# Designing an antibody against Binder of sperm protein homolog 1

Target, Binder of sperm protein homolog 1 (residues unprefixed): MAQPLDFLLVSICLFHSLFSFQVEDYYAPTIESLIRNPETEDGACVFPFLYRSEIFYDCVNFNLKHKWCSLNKTYQGYWKYCALSDYAPCAFPFWYRHMIYWDCTEDGEVFGKKWCSLTPNYNKDQVWKYCIE

Starting antibody Fv (heavy chain H: and light chain L:, each numbered sequentially): VH: DVQLQESGPSLVKPSQTLSLTCSVTGDSITSDYWSWIRKFPGNRLEYMGYVSYDGDTLYNPSLKSRISITRDTSKNQYYLDLNSVTTEDTATYYCANGGFEYWGQGTLVTVSA VL: DIVLTQSPATLSVTPGNSVSLSCRASQSIEDALHWYQQKSHESPRLLIKYATELVSGIPSRFSGSGSGTDFTLSINSVETEDFGMYFCQQASPPTVTFGGGTKLEIK

Folding the sequences together gives this model.
């Protein structure tokens, strides 16, 4: 089920002759958007997910109080705020440079903090997170 | 109490190799990352690369064909070689540890005919 | 291929006023953003690591905020010793790059 990028603007433009293009660009959850796209009570985060033509591998924040995730592979207005259990897990094992890693590593992190890849192939995708110690 | 000190020539001719040494005291170079950074006239910093505690290197892609960073664990030193220099390589060169808590004083290298 | 864009390029301030310096990453780097001060004829000095962690010995008037792509260094009540260059640095594996810098100067 697709929602227009700017549903309110489309509604206003129906009363005038100059109609804007229809865009599949949903804004991140805001106080105003909760009326139209309420948080889904039940559901699981889907990673990766497509939002505004960009792929996300973990919960995201677009100037909101809390990070959120899509409940569909392509964001269609169904979302939830992330609890600790909703964040994407490390993708073990993962390929980084010339090694295979089965745990979090400090390799390549010059300040010494442990990290992991969010995909099996870090050399290709370069998406990662710091590990909780 | 970790100290780093750059040494090498202050003047290098175009097309030659710029070679610098960083001498490290107060820690072993097998325990950290060891970086080279340079500052151009006009105050722009460029990260050049590192040699790691296990000998792996990382090089800035813009320098990859010309740069080599090596180490000698018995002397507790690491080195920068930058091949085929031009006047655009004129800069102050710094060595630094991982975490960038400790830096050398920097050494100005001028590339001039 | 991560680009760090610092703004403004120059910031003039009267001592005692507070300022904020911006650093924007071309892609998300979580909190792998570090801030440096460099005064004339000195080596860079690490101020903030991991976006928000004040380094031991750095005055508490310095603070950092942000994550992902947008980062801010704040200086409450700028002192005369604070004038100089400020650089952000990203160090997400395996890359390390610096921003172009912001010059903080007396108004």
């Amino acid at each position: 089920m697709a929602q227009p990028l700017d549903f309110l603007l489309v509604s206003i433009c129906l009363f005038h002759s100059l109609f804007s293009f229809q865009v599949e660009d949903y804004y991140a959850p805001t106080i105003e958007s909760l009326i139209r796209n309420p948080e889904t009570e039940d559901g699981a985060c889907v990673f990766p997910f497509l939002y505004r033509s960009e792929i996300f591998y973990d919960c995201v924040n677009f100037n909101l109080k809390h990070k959120w995730c899509s409940l569909n592979k392509t964001y269609q207005g169904y979302w939830k705020y992330c609890a600790l259990s909703d964040y994407a897990p490390c993708a073990f094992p993962f390929w980084y440079r010339h090694m295979i890693y089965w745990d979090c590593t400090e390799d390549g992190e010059v300040f010494g903090k442990k990290w992991c890849s969010l995909t099996p192939n870090y050399n290709k995708d370069q998406v990662w997170k710091y590990c909780i110690e | 109490d970790v100290q780093l000190q750059e040494s090498g020539p202050s003047l290098v001719k175009p097309s030659q190799t710029l070679s610098l040494t960083c001498s490290v005291t107060g820690d072993s170079i097998t325990s950290d990352y060891w970086s080279w950074i340079r500052k151009f006239p006009g105050n722009r910093l460029e990260y050049m690369g590192y040699v790691s505690y296990d000998g792996d290197t990382l090089y800035n892609p813009s320098l990859k064909s010309r740069i080599s960073i090596t180490r000698d664990t018995s002397k507790n030193q690491y080195y920068l070689d930058l091949n085929s220099v031009t006047t655009e390589d004129t800069a102050t060169y710094y060595c630094a540890n991982g975490g960038f808590e400790y830096w050398g004083q920097g050494t100005l290298v001028t590339v001039s005919a | 291929d991560i680009v760090l864009t610092q703004s403004p390029a120059t910031l003039s301030v009267t001592p005692g006023n507070s300022v904020s310096l911006s650093c924007r990453a071309s892609q998300s780097i979580e909190d792998a953003l570090h801030w440096y001060q460099q005064k004339s004829h000195e080596s860079p000095r690490l101020l903030i690591k991991y976006a928000t962690e004040l380094v031991s010995g750095i005055p508490s008037r310095f603070s950092g905020s942000g994550s992902g792509t947008d980062f801010t260094l704040s200086i409450n009540s700028v002192e005369t010793e604070d004038f100089g260059m400020y650089f952000c640095q990203q160090a997400s594996p395996p890359t390390v790059t610096f921003g172009g810098g912001t010059k903080l100067e007396i108004k």

All structures and binding effects here are computed predictions, untested by experiment.

## Mutant 1

Problem: Would H:glycine 99 to glutamate with L:serine 92 to tyrosine be preferred over the starting design, our reference?

Solution: No, the reference is predicted to bind far better. There, H:Gly99 in CDR-H3 hydrogen-bonds backbone to backbone with Val110, and L:Ser92 in CDR-L3 rests against Trp128. The mutant has no reliable placement, so its contacts cannot be read.

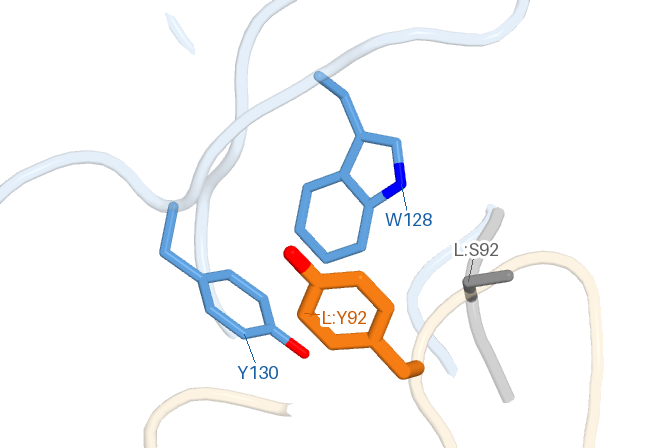
L:Serine 92 to tyrosine near Trp128 and Tyr130, with the old side chain gray, the new orange and the target blue. In every panel, a dashed line is a polar contact in that particular model; some don't hold up in repeat predictions, and the text doesn't count them.

## Mutant 2

Problem: Does H:glycine 99 to methionine with L:serine 92 to methionine gain or lose affinity?

Solution: It loses much of its predicted affinity. Flexible, nonpolar side chains at the same sites also leave the binding mode uncertain.

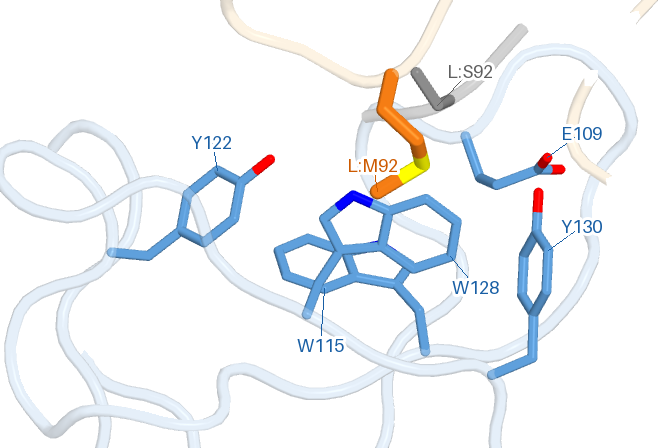
L:Serine 92 to methionine, with Trp115, Tyr122 and Trp128.

## Mutant 3

Problem: H:glycine 99 to threonine with L:aspartate 31 to glycine: keep or toss?

Solution: Toss; predicted binding worsens sharply, and no dependable complex emerges. Branched threonine may crowd the backbone contact with Val110, while glycine removes the CDR-L1 side chain lying against Tyr130.

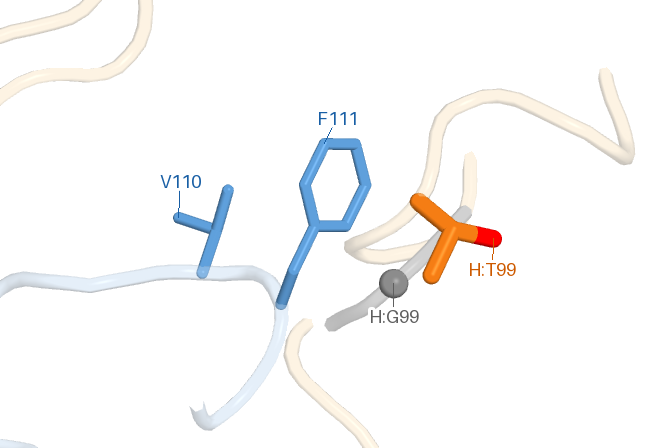
H:Glycine 99 to threonine beside Val110 and Phe111.

## Mutant 4

Problem: Would H:tyrosine 50 to arginine with H:glycine 98 to alanine be preferred?

Solution: No, the reference is expected to bind far better. H:Tyr50 in CDR-H2 covers Val110, which H:Gly98 only grazes. The mutant's placement is unresolved, but a charge or extra methyl may fit poorly around this nonpolar residue.

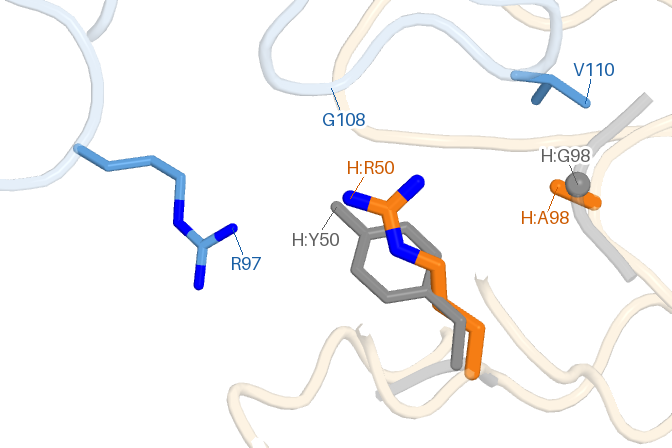
H:Tyrosine 50 to arginine and H:glycine 98 to alanine, with Arg97, Gly108 and Val110.

## Mutant 5

Problem: Does L:glutamate 30 to tryptophan with L:serine 92 to methionine gain or lose affinity?

Solution: It loses heavily in the prediction, with no credible docking. L:Glu30 in CDR-L1 contacts Trp128 and Lys129 and hydrogen-bonds to Tyr130's backbone. A bulky indole may not fit there, though methionine could also be responsible.

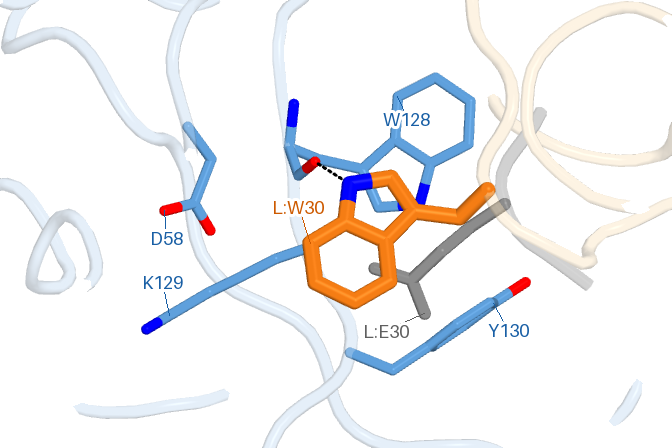
L:Glutamate 30 to tryptophan near Trp128, Lys129 and Tyr130.

## Mutant 6

Problem: H:tyrosine 53 to histidine with H:glycine 99 to serine: keep or toss?

Solution: Toss; modelled binding worsens. H:Tyr53 in CDR-H2 hydrogen-bonds to Asp107, whereas the shorter histidine finds no steady partner. H:Ser99 touches Phe111 but lacks glycine's bond to Val110. Contacts from H:Tyr33 to Glu109 and L:Val96 to Val110 also disappear.

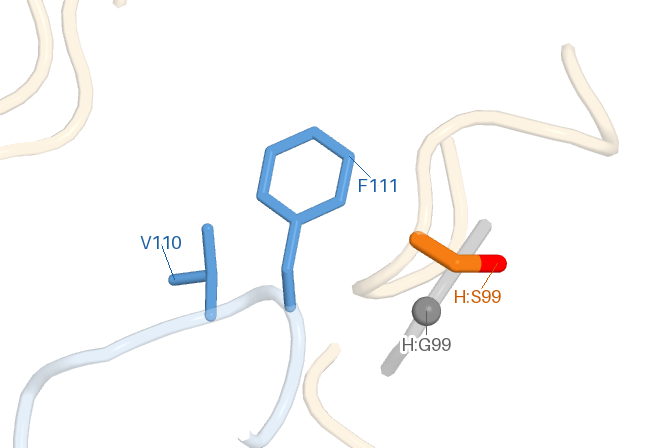
H:Glycine 99 to serine beside Val110 and Phe111.

## Mutant 7

Problem: Would L:aspartate 31 to leucine with L:proline 93 to threonine be preferred?

Solution: No, the reference is predicted to bind better. L:Pro93 in CDR-L3 nestles against Gly108, Glu109, Trp115 and Trp128, its backbone bonding to Tyr122. Threonine holds none of these, leucine only brushes Tyr130, and the antibody shifts. Proline's rigid ring plausibly suits this aromatic patch.

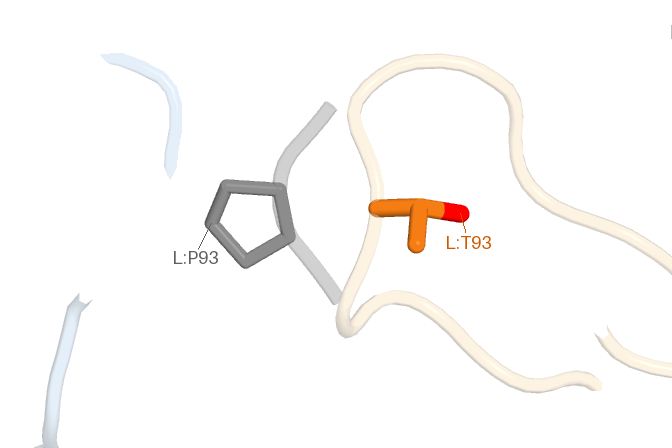
L:Proline 93 to threonine, with the old binder overlaid on the new pose and no target residue near enough to draw.

## Mutant 8

Problem: Does L:proline 94 to arginine gain or lose affinity?

Solution: It gains predicted affinity and becomes the reference. Proline lies against Tyr96; arginine instead meets Gln126 and takes over the backbone bond to Tyr122 from L:Pro93. H:Tyr33 adds packing against Gly108, while L:Glu30 loses Trp128 and L:Val96 loses Val110. Arginine's reach and freer backbone may help CDR-L3 settle.

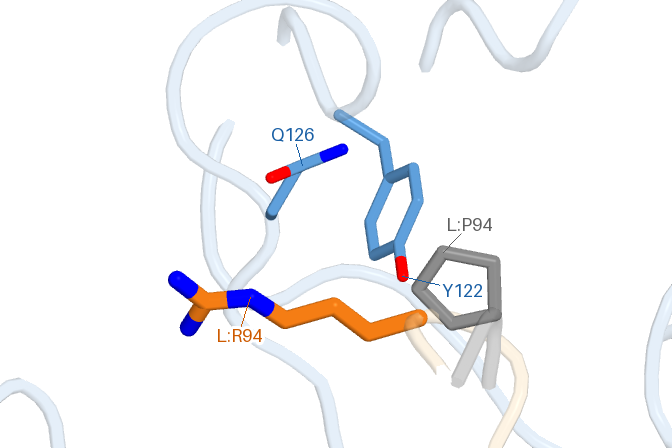
L:Proline 94 to arginine near Tyr122 and Gln126, with the old binder overlaid on the new pose.

## Mutant 9

Problem: H:tyrosine 33 to glycine with L:isoleucine 29 to valine: keep or toss?

Solution: Toss; computed binding falls steeply, leaving no trustworthy pose. H:Tyr33 in CDR-H1 bonds to the Glu106 and Gly108 backbones and lies along Gly108 to Val110, whereas L:Ile29 scarcely reaches Trp128. Losing tyrosine is the likelier cause, though not tested alone.

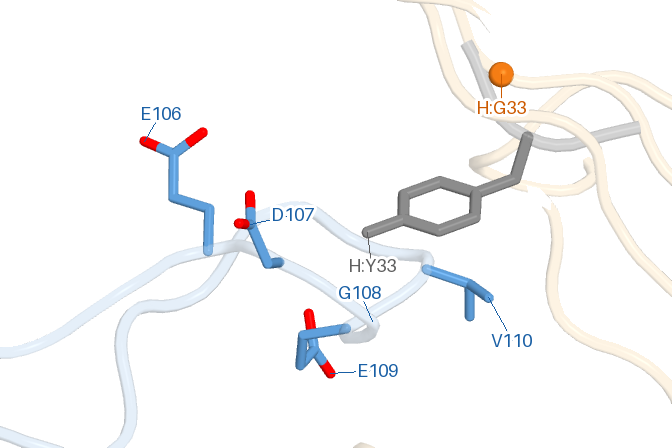
H:Tyrosine 33 to glycine beside target residues Glu106 to Val110.

## Mutant 10

Problem: Would L:tyrosine 50 to phenylalanine with L:proline 93 to glutamine be preferred?

Solution: No, the reference is expected to bind far better, and the mutant's position is uncertain. L:Tyr50 in CDR-L2 contacts Phe111, Lys113 and Tyr130 and hydrogen-bonds to Glu109 and Phe111's backbone. Phenylalanine lacks the hydroxyl for those bonds, and glutamine removes the ring between Trp115 and Trp128. Either could matter.

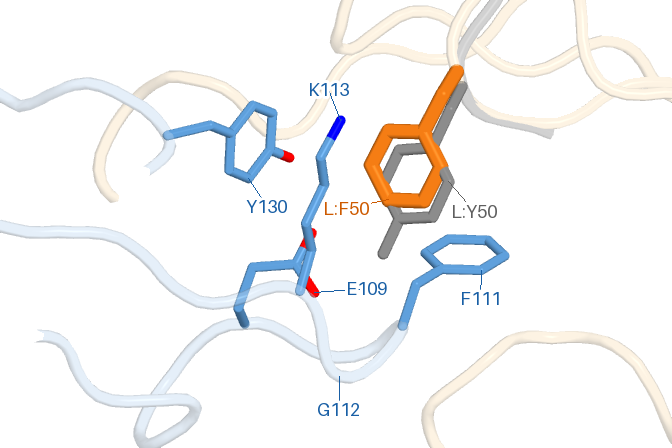
L:Tyrosine 50 to phenylalanine, overlaid on the earlier pose, near Glu109, Phe111, Lys113 and Tyr130.

## Mutant 11

Problem: Does L:glutamate 30 to glutamine with L:serine 92 to lysine gain or lose affinity?

Solution: It gains predicted affinity, and both mutations enter the reference. Glutamine trades glutamate's contacts with Lys129 and Tyr130 for packing against Trp128 and a bond to its backbone. Lysine keeps serine's Trp128 contact and bonds to Gln126's backbone. The Tyr122 bond returns to L:Pro93, while H:Tyr50 and H:Thr57 lose bonds to Arg97. Both new side chains can donate hydrogen bonds, which may suit exposed backbone carbonyls.

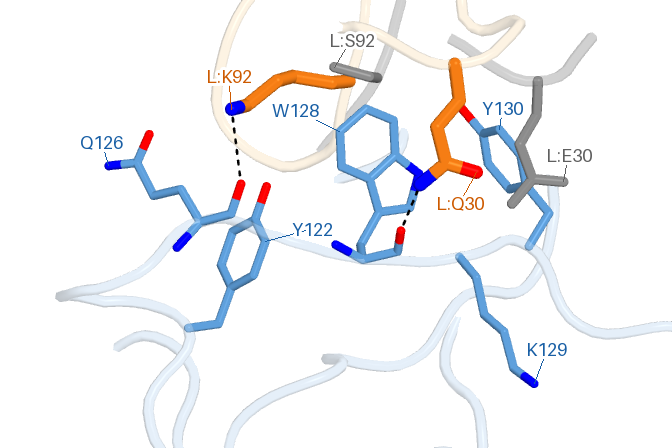
L:Glutamate 30 to glutamine and L:serine 92 to lysine around Gln126, Trp128 and Tyr130.

## Mutant 12

Problem: H:glycine 99 to leucine with L:isoleucine 29 to phenylalanine: keep or toss?

Solution: Toss; predicted binding worsens greatly, with no convincing complex. Leucine may obstruct the close approach to Val110, and phenylalanine could distort CDR-L1 near Trp128.

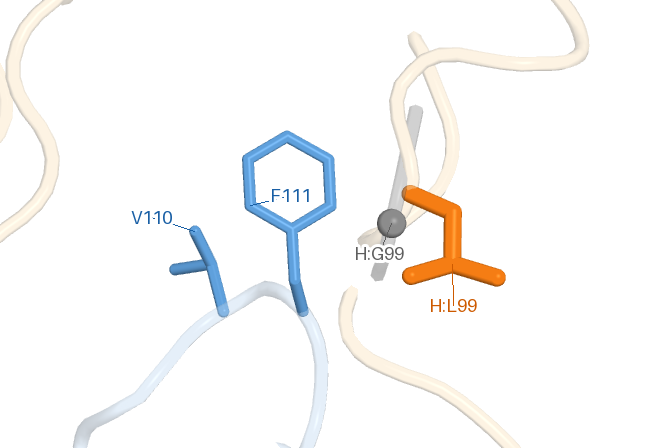
H:Glycine 99 to leucine beside Val110 and Phe111.

## Mutant 13

Problem: Would H:glycine 99 to serine with L:histidine 34 to arginine be preferred?

Solution: No, the reference is modelled to bind far better, and the mutant cannot be placed reliably. L:His34 in CDR-L1 sits against Phe111. Serine still allowed a pose in mutant 6, so a long, charged arginine beside that ring may add to the damage.

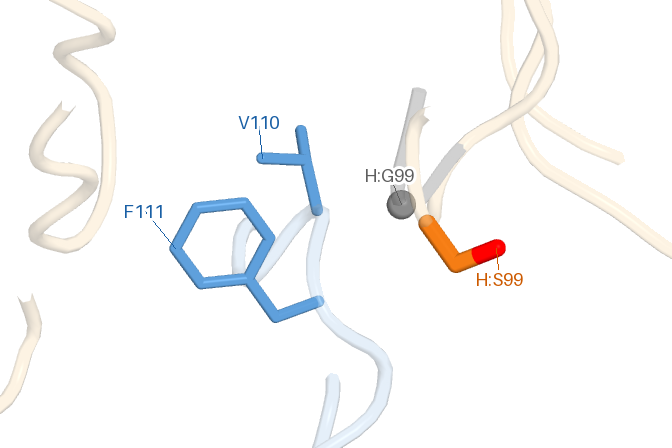
H:Glycine 99 to serine, with Val110 and Phe111.

## Mutant 14

Problem: Does L:aspartate 31 to glutamate gain or lose affinity?

Solution: Neither; predicted affinity is about the same, and the reference stays. Both acids rest on Tyr130. L:Tyr50 gains a bond to Lys113's backbone without evident benefit.

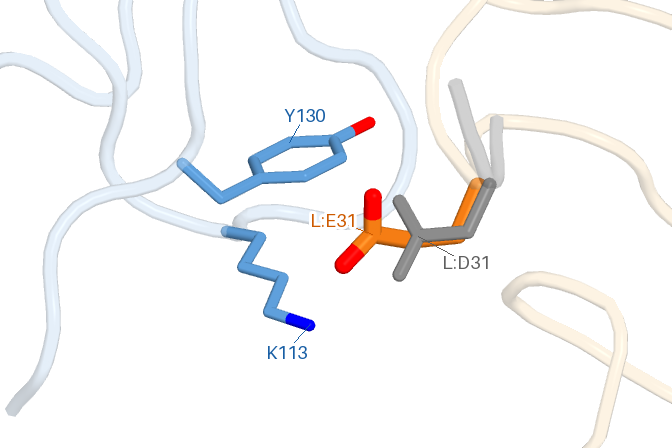
L:Aspartate 31 to glutamate near Lys113 and Tyr130.

## Mutant 15

Problem: L:serine 28 to tyrosine with L:threonine 95 to serine: keep or toss?

Solution: Keep both; predicted binding improves. L:Ser28 in CDR-L1 only skims Glu54 and Trp128. Tyrosine spreads over Phe56, Val60 and Phe62, bonding to Asn61's backbone and, through its own backbone, to Glu54. Framework residues L:Ser67 and L:Lys49 engage Asn61 and Phe111 respectively, while L:Tyr50 leaves Tyr130. Neither residue at L:95 makes steady target contact, so covering the hydrophobic patch probably explains the gain, although tyrosine is not tested alone.

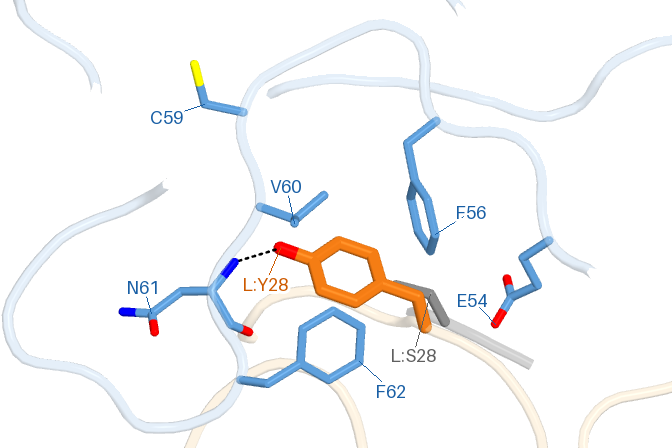
L:Serine 28 to tyrosine among Glu54, Phe56, Val60, Asn61 and Phe62.

## The final design

Mutant 15 is best overall, predicted to bind far better than the start through a confidently modelled interface. It carries L:Tyr28, L:Gln30, L:Lys92, L:Arg94 and L:Ser95.

Final sequence: VH: DVQLQESGPSLVKPSQTLSLTCSVTGDSITSDYWSWIRKFPGNRLEYMGYVSYDGDTLYNPSLKSRISITRDTSKNQYYLDLNSVTTEDTATYYCANGGFEYWGQGTLVTVSA VL: DIVLTQSPATLSVTPGNSVSLSCRASQYIQDALHWYQQKSHESPRLLIKYATELVSGIPSRFSGSGSGTDFTLSINSVETEDFGMYFCQQAKPRSVTFGGGTKLEIK

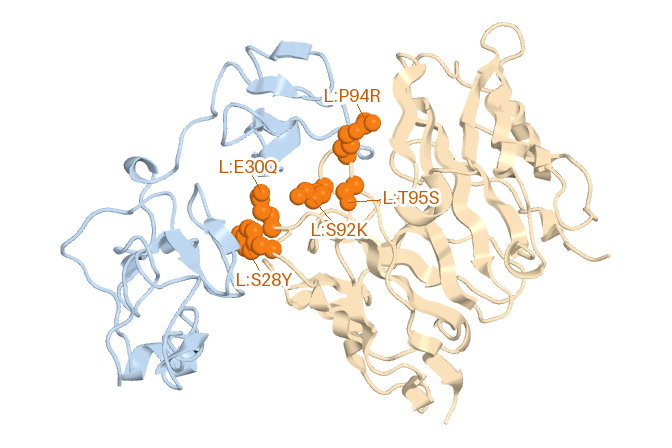
The final complex, with the target pale blue, the binder pale orange and changed side chains as orange spheres.

## What the target wants

The predictions favor preserving the grip on the loop from Glu106 to Phe111. H:Tyr33, H:Tyr53 and L:Tyr50 supply hydrogen-bonding hydroxyls, H:Gly99 allows close backbone pairing, and H:Tyr50, H:Phe100 and L:His34 surround Val110 and Phe111 with rings.

Around Trp128, they favor proline at L:93, flanked by long hydrogen-bond donors at L:30 and L:92. Arginine helps at L:94, though its partners vary and it ends up near Tyr96, Arg97 and Gly108. Either acid serves at L:31, and an aromatic at L:28 appears to extend the interface onto Phe56, Val60 and Phe62.

They argue against any side chain at H:99, replacing L:Pro93, stripping the interface tyrosines, or placing arginine at H:50 or L:34. These warnings all come from paired mutations, so individual blame remains an inference.